User: The target is the sporulation protein YqfC from Eubacteriales: MKNPVKNRKKDVEMLADSIGIPGTSVSLPVLTLIGNKEMYIENIKSIMEYDDTCVKVLTRRGVVYIAGERLDIGYLDEDEISIKGKIIEITFD

The starting design is a 90-residue minibinder: MAEIREFTERRKGDLIKITVEYKRKNGEWKKLTALYNLKKKKIWLFYGGKSIPLSENTFVELPPGATEEEAIERMKELLEEAIEELEEEE

The two are predicted to dock like this:
């Protein structure tokens, strides 16, 4: 027979599952590079700047700066972006 | 009014890009760019590379039934509105 005191522990575990479920880790920005010619960034907040030498992307962890040559956007949606061109430097702020 | 040159429309995969150059009062040419995601029906706007907020978000969403032609027209409207706003700030 389960003791009523264990209901309190079970409630905490259920709360942790409802708020601590993978959503926290899923909302972090995810960067995927295909060599130095293409990259994808998932879970972005917005694109801040874009030209042929620089792309700046706002994330939950700050701004990601991408420097390069002949940069262009291959895909853009509210929460993800792909960047094509010659990627030279990626800086996290 | 605003002196405008080059009005380039390019389709690249799932994106349409429209670029306009606008001459500021100080004689400097600046580029505005609109990007449209054909599948998600969202438009972003940039001035000198910097994102311009179009609402509470950085993009405007078109109705699901919007045609490509309607989207291009909306992109041009947004570019023109942005230029008018920039002229007032000069």
């Amino acid at each position: 027979m389960k003791n009523p005191v264990k209901n309190r522990k079970k409630d905490v575990e259920m709360l942790a599952d409802s708020i601590g479920i993978p959503g926290t880790s899923v909302s972090l920005p995810v960067l995927t590079l295909i060599g130095n010619k293409e990259m994808y960034i998932e879970n972005i907040k917005s694109i801040m700047e874009y030209d042929d030498t620089c792309v700046k992307v706002l994330t939950r962890r700050g701004v990601v700066y991408i420097a390069g040559e002949r940069l262009d956007i291959g895909y853009l949606d509210e929460d993800e972006i792909s960047i094509k061109g010659k990627i030279i430097e990626i800086t996290f702020d | 009014m605003a002196e405008i040159r080059e009005f380039t429309e390019r389709r690249k995969g799932d994106l349409i890009k429209i670029t306009v150059e606008y001459k500021r009062k100080n004689g400097e040419w600046k580029k505005l760019t609109a990007l449209y995601n054909l599948k998600k029906k969202k438009i972003w706007l940039f001035y000198g590379g910097k994102s311009i907020p179009l609402s509470e978000n950085t993009f405007v969403e078109l109705p699901p039934g919007a045609t490509e032609e309607e989207a291009i027209e909306r992109m041009k409207e947004l570019l023109e509105e942005a230029i008018e706003e920039l002229e007032e700030e000069e």

Where do they meet?

Model: Mostly along the target's strands, at S46 to C54 and D72 to E78, with K84 nearby. Target I47, Y50, I73 and L76 offer hydrophobic surface, while E49, D51, D72, D77 and E78 make the site acidic. The binder covers it with a sheet and adjoining loops. All structures and outcomes here are computed, and none is measured.

User: What do K17E, K42R and G49D do together?

Model: They are predicted to impair binding severely, leaving no reliable pose. Originally, binder K17 hydrogen-bonds to target Y50 and pairs with D72, binder K42 pairs with D77 and E78, and binder G49 makes a backbone hydrogen bond to Y50. Two new carboxylates facing an acidic site probably repel it, though no edit is isolated.

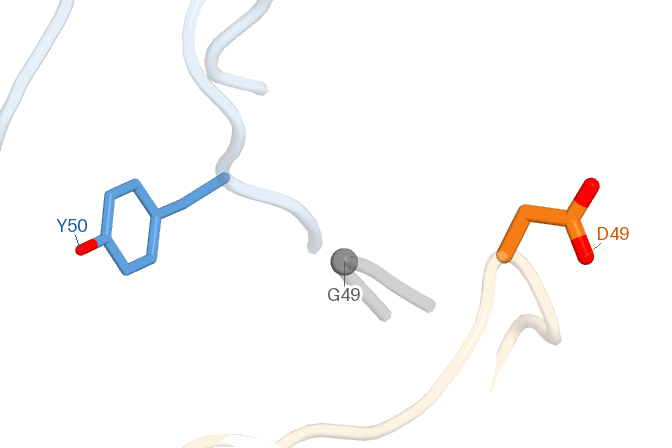
G49D near target Y50, overlaid on the earlier pose, with the old side chain gray, the new one orange and target residues blue. Each close-up shows one of several predicted models, with close polar atoms joined by dashes; the text follows the consensus of the predictions, so the two can differ.

User: What about K40E with K50R?

Model: This variant ranks far worse, and its placement is uncertain. In the starting loops, binder K40 forms a salt bridge with target D77, and binder K50 rests against target E49. Reversing the charge beside D77 is the likelier cause, but the edits come together.

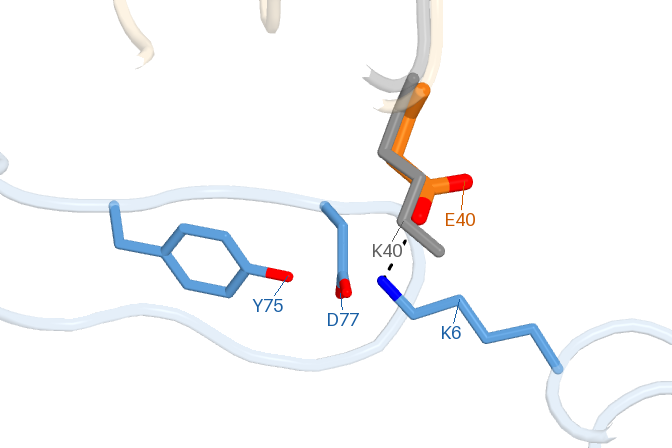
K40E with target K6, Y75 and D77.

User: And W44M alone?

Model: The calculation strongly disfavors it and finds no dependable complex. Binder W44, on the fourth strand, lies against target L76 and D77. A thin, flexible methionine presumably cannot replace that broad ring.

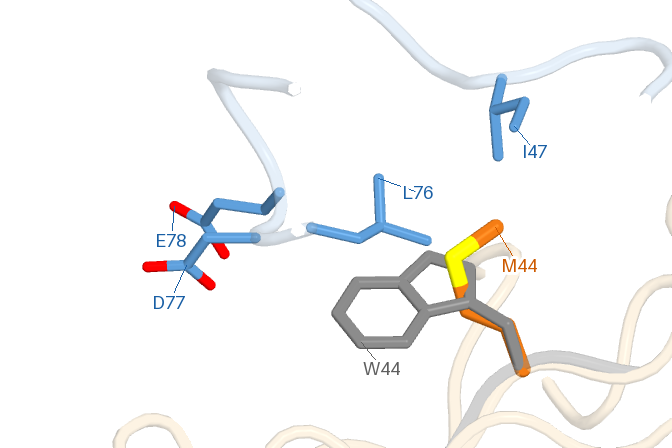
W44M on the earlier pose, with target I47, L76, D77 and E78.

User: What does L86V do?

Model: It ranks about the same and is not kept. Neither residue at this helix position makes lasting contact with the target. Elsewhere, binder L15 reaches target G74 and Y75, and binder K50 pairs with E49, without evident benefit.

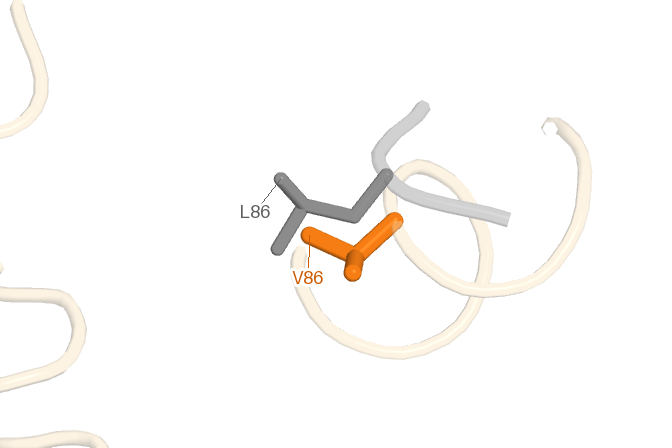
L86V, with no target residue close enough to draw.

User: How about L35F with E88K?

Model: Predicted binding is essentially unchanged, so the starting sequence remains the working design. On the binder's third strand, L35 touches target Y50, while phenylalanine also reaches I73 and L76. Binder position 88, in the helix, stays off the interface. Wider contact brings no net gain here.

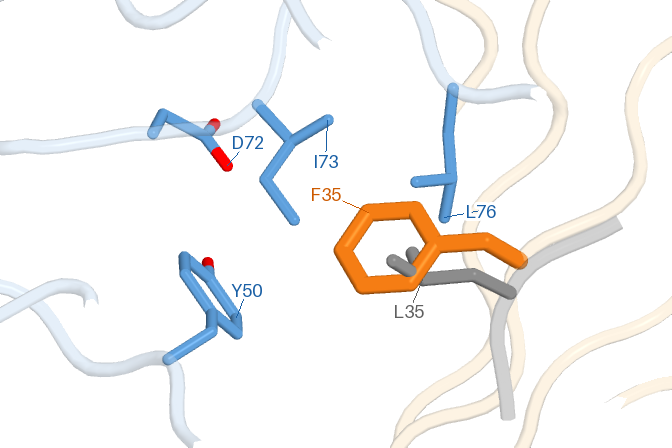
L35F with target Y50, D72, I73 and L76.

User: And L35F with G49R and T58S?

Model: This combination is predicted to improve binding and becomes the working design. Binder R49 keeps glycine's backbone bond to target Y50 and adds salt bridges to E49 and D51. Binder F35 spans target Y50 and I73, while binder S58, like the threonine, only grazes S46. Arginine's fit to the acidic pair is a plausible cause, though this variant cannot apportion credit.

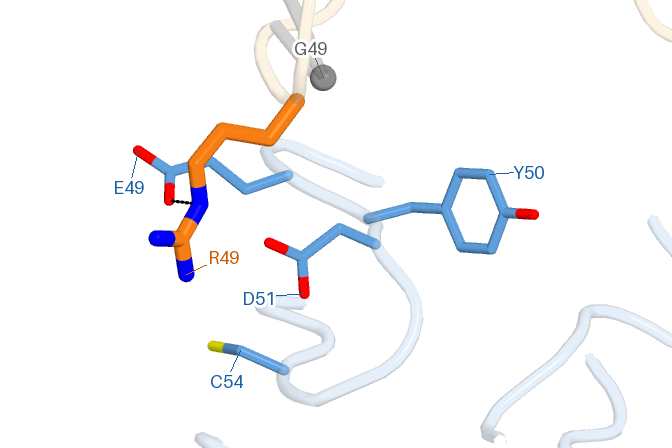
G49R with target E49, Y50, D51 and C54, the old binder overlaid on the new pose.

User: What happens with F35R?

Model: It is computed to be highly unfavorable, with no trustworthy pose. The binder loses the ring lying against target Y50 and I73. However acidic the surroundings, this patch seems to need a nonpolar partner.

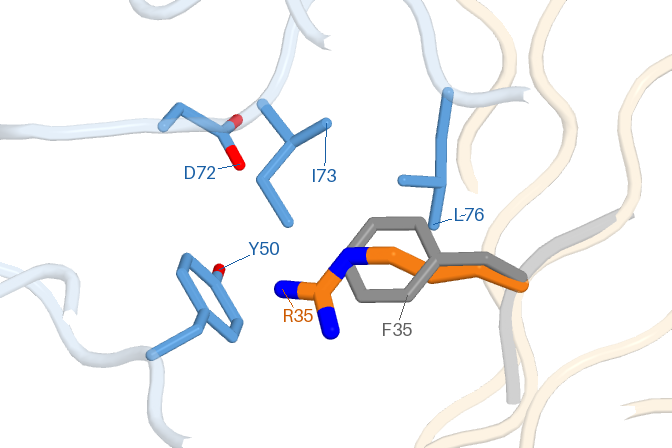
F35R on the earlier pose, with target Y50, D72, I73 and L76.

User: What about L15F, F35L and P53S?

Model: Together they rank far worse, and docking becomes uncertain. In the working design, binder L15 and F35 both touch target I73, while binder P53 has no stable contact. Leucine at 35 is tolerated in the starting design, so crowding by F15 or loosening of the proline's loop seems more likely.

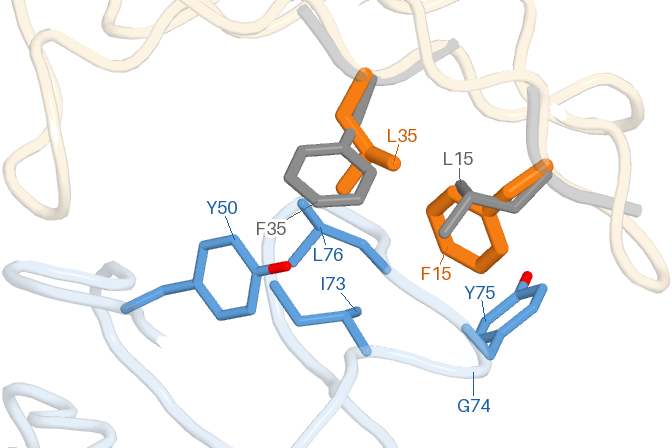
L15F and F35L on the earlier pose, with target Y50, I73, G74, Y75 and L76.

User: And S51A?

Model: The calculation favors it, and it joins the working design. Binder A51 retains serine's backbone hydrogen bond to target M48 and also nestles against that residue, while binder N37 gains contact with Y75. A methyl group may suit methionine better than a hydroxyl does.

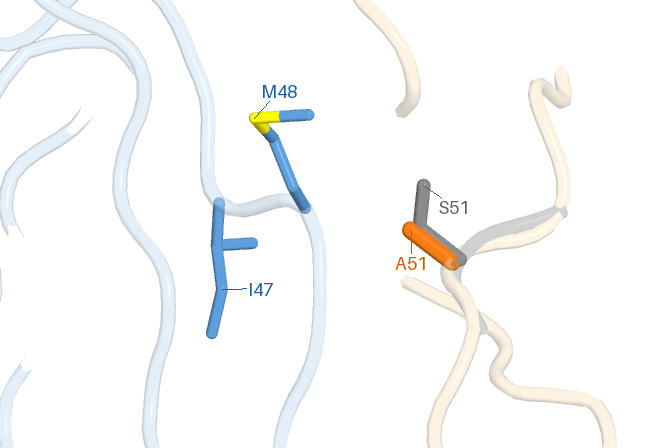
S51A with target I47 and M48.

User: How do L15A and F46M fare?

Model: They are predicted to impair binding greatly, and no convincing arrangement emerges. Binder L15, on the second strand, covers target I73, and binder F46, on the fourth, covers I47 and Y50. Shrinking one and removing the other's ring probably erodes hydrophobic packing, in unknown shares.

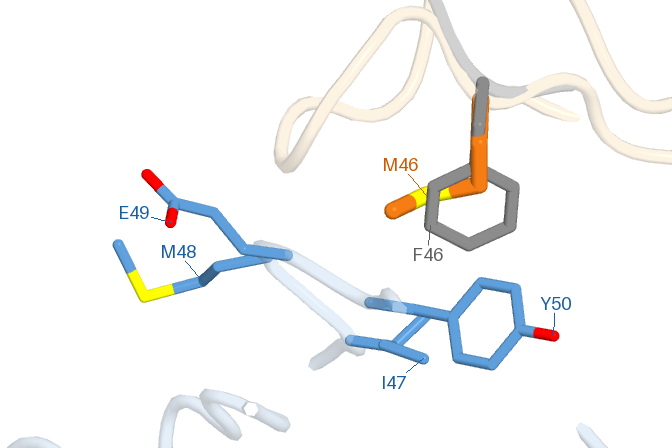
F46M on the earlier pose, with target I47, M48, E49 and Y50.

User: What about K12R with L86V?

Model: The pair ranks better, and both are carried forward. On the binder's first strand, K12 only brushes target D72 and G74, whereas arginine forms a salt bridge with D72. Binder F46 gains contact with E49, and binder N37 loses Y75. Since L86V alone is neutral earlier and stays off the interface, arginine is the probable contributor.

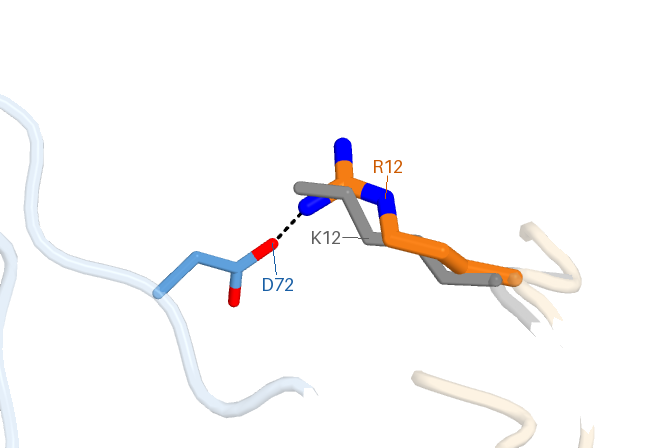
K12R with target D72.

User: What does F35Y do?

Model: It is strongly disfavored by the calculation, and the binder has no well-defined position. The only addition to the ring contacting target Y50 and I73 is a hydroxyl, which may crowd the patch or be buried without a partner.

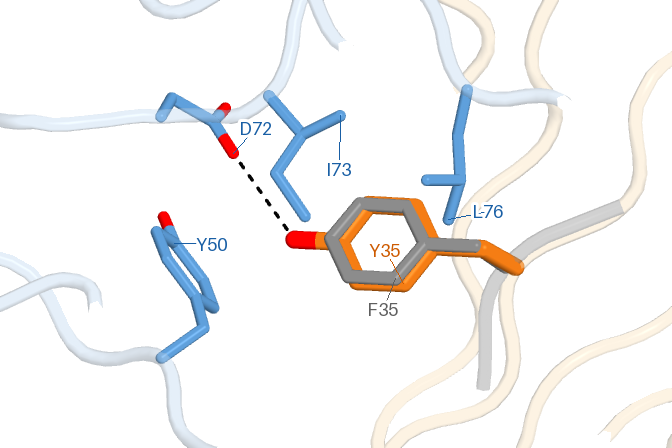
F35Y with target Y50, D72, I73 and L76.

User: And I43V with E87S?

Model: They are computed to be favorable and enter the working design. Neither binder position, on the fourth strand and helix respectively, holds a contact with the target before or after. Binder R12 now sits near the like charge of target K84, so the contacts do not explain the gain.

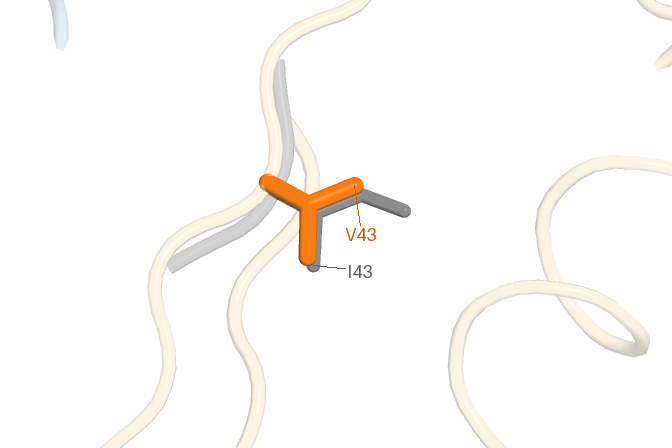
I43V, with no target residue close enough to draw.

User: What if R49G restores the glycine?

Model: That is predicted to impair binding, so arginine stays. The backbone bond to target Y50 survives, but the salt bridges and packing with target E49 and D51 disappear. This single edit supports the value of the arginine side chain.

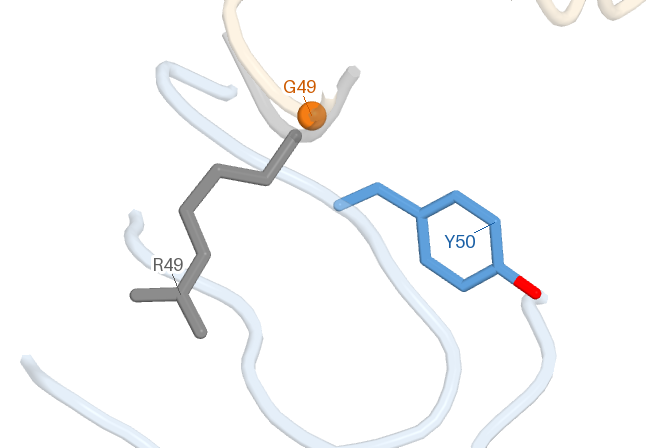
R49G with target Y50, the old binder overlaid on the new pose.

User: How about N57L?

Model: It ranks worse and is dropped. This binder loop position has no persistent target contact either way, yet binder K42 loses its bridges to D77 and E78, and binder F59 leaves E78. Binder R12 gains contact with G74. Asparagine may help shape the loop that supports the D77 and E78 contacts.

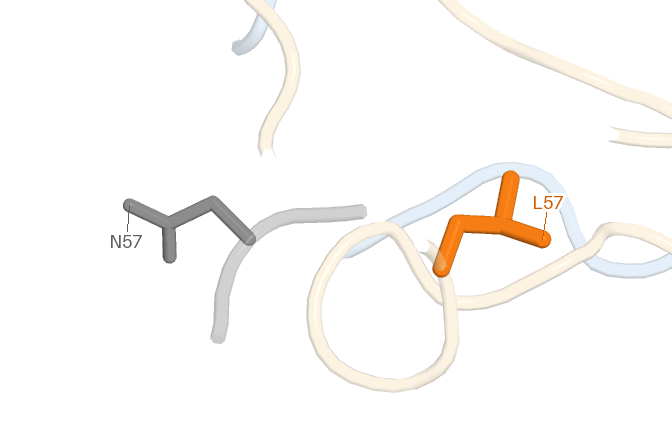
N57L, the old binder overlaid on the new pose, with no target residue close enough to draw.

User: And R49G with F59Y?

Model: The calculation disfavors this pair heavily. Binder G49 again gives up the bridges to target E49 and D51. Binder Y59 keeps phenylalanine's contact with target E78 and adds a hydrogen bond. The setback exceeds that of R49G alone, suggesting that tyrosine costs something here, though its contacts do not show why.

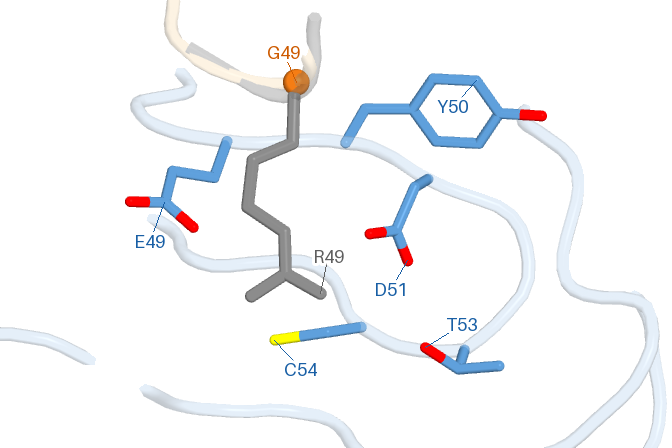
R49G with target E49, Y50, D51, T53 and C54.

User: Which design is best overall?

Model: The one carrying K12R, L35F, I43V, G49R, S51A, T58S, L86V and E87S. It ranks far better than the start, and its interface is confidently predicted.

Its sequence is: MAEIREFTERRRGDLIKITVEYKRKNGEWKKLTAFYNLKKKKVWLFYGRKAIPLSENSFVELPPGATEEEAIERMKELLEEAIEEVSEEE

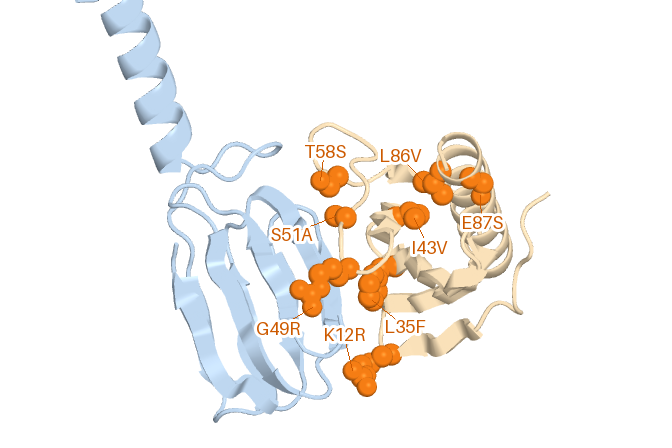
The final complex, target pale blue and binder pale orange, with side chains that differ from the start as orange spheres.

User: What does this target want from a binder?

Model: The predictions favor a hydrophobic center ringed by positive charge. Binder L15 covers target I73 and Y75, F35 covers Y50 and I73, W44 covers L76, and F46 covers I47 and Y50. Single edits most directly support tryptophan at 44 and a nonpolar residue at 35.

Around them, binder R10, R12 and K17 pair with target D72, K40 with D77, K42 with D77 and E78, and R49 with E49 and D51. Binder N37, R49 and A51 hydrogen-bond to the target's backbone at L76, Y50 and M48, with alanine preferred over serine at 51.

The predictions argue against arginine or tyrosine at binder position 35, methionine at 44, glycine at 49 and leucine at 57. Less directly, from combined edits, they warn against thinning the hydrophobic center, tyrosine at 59, and acidic side chains facing the target's carboxylates.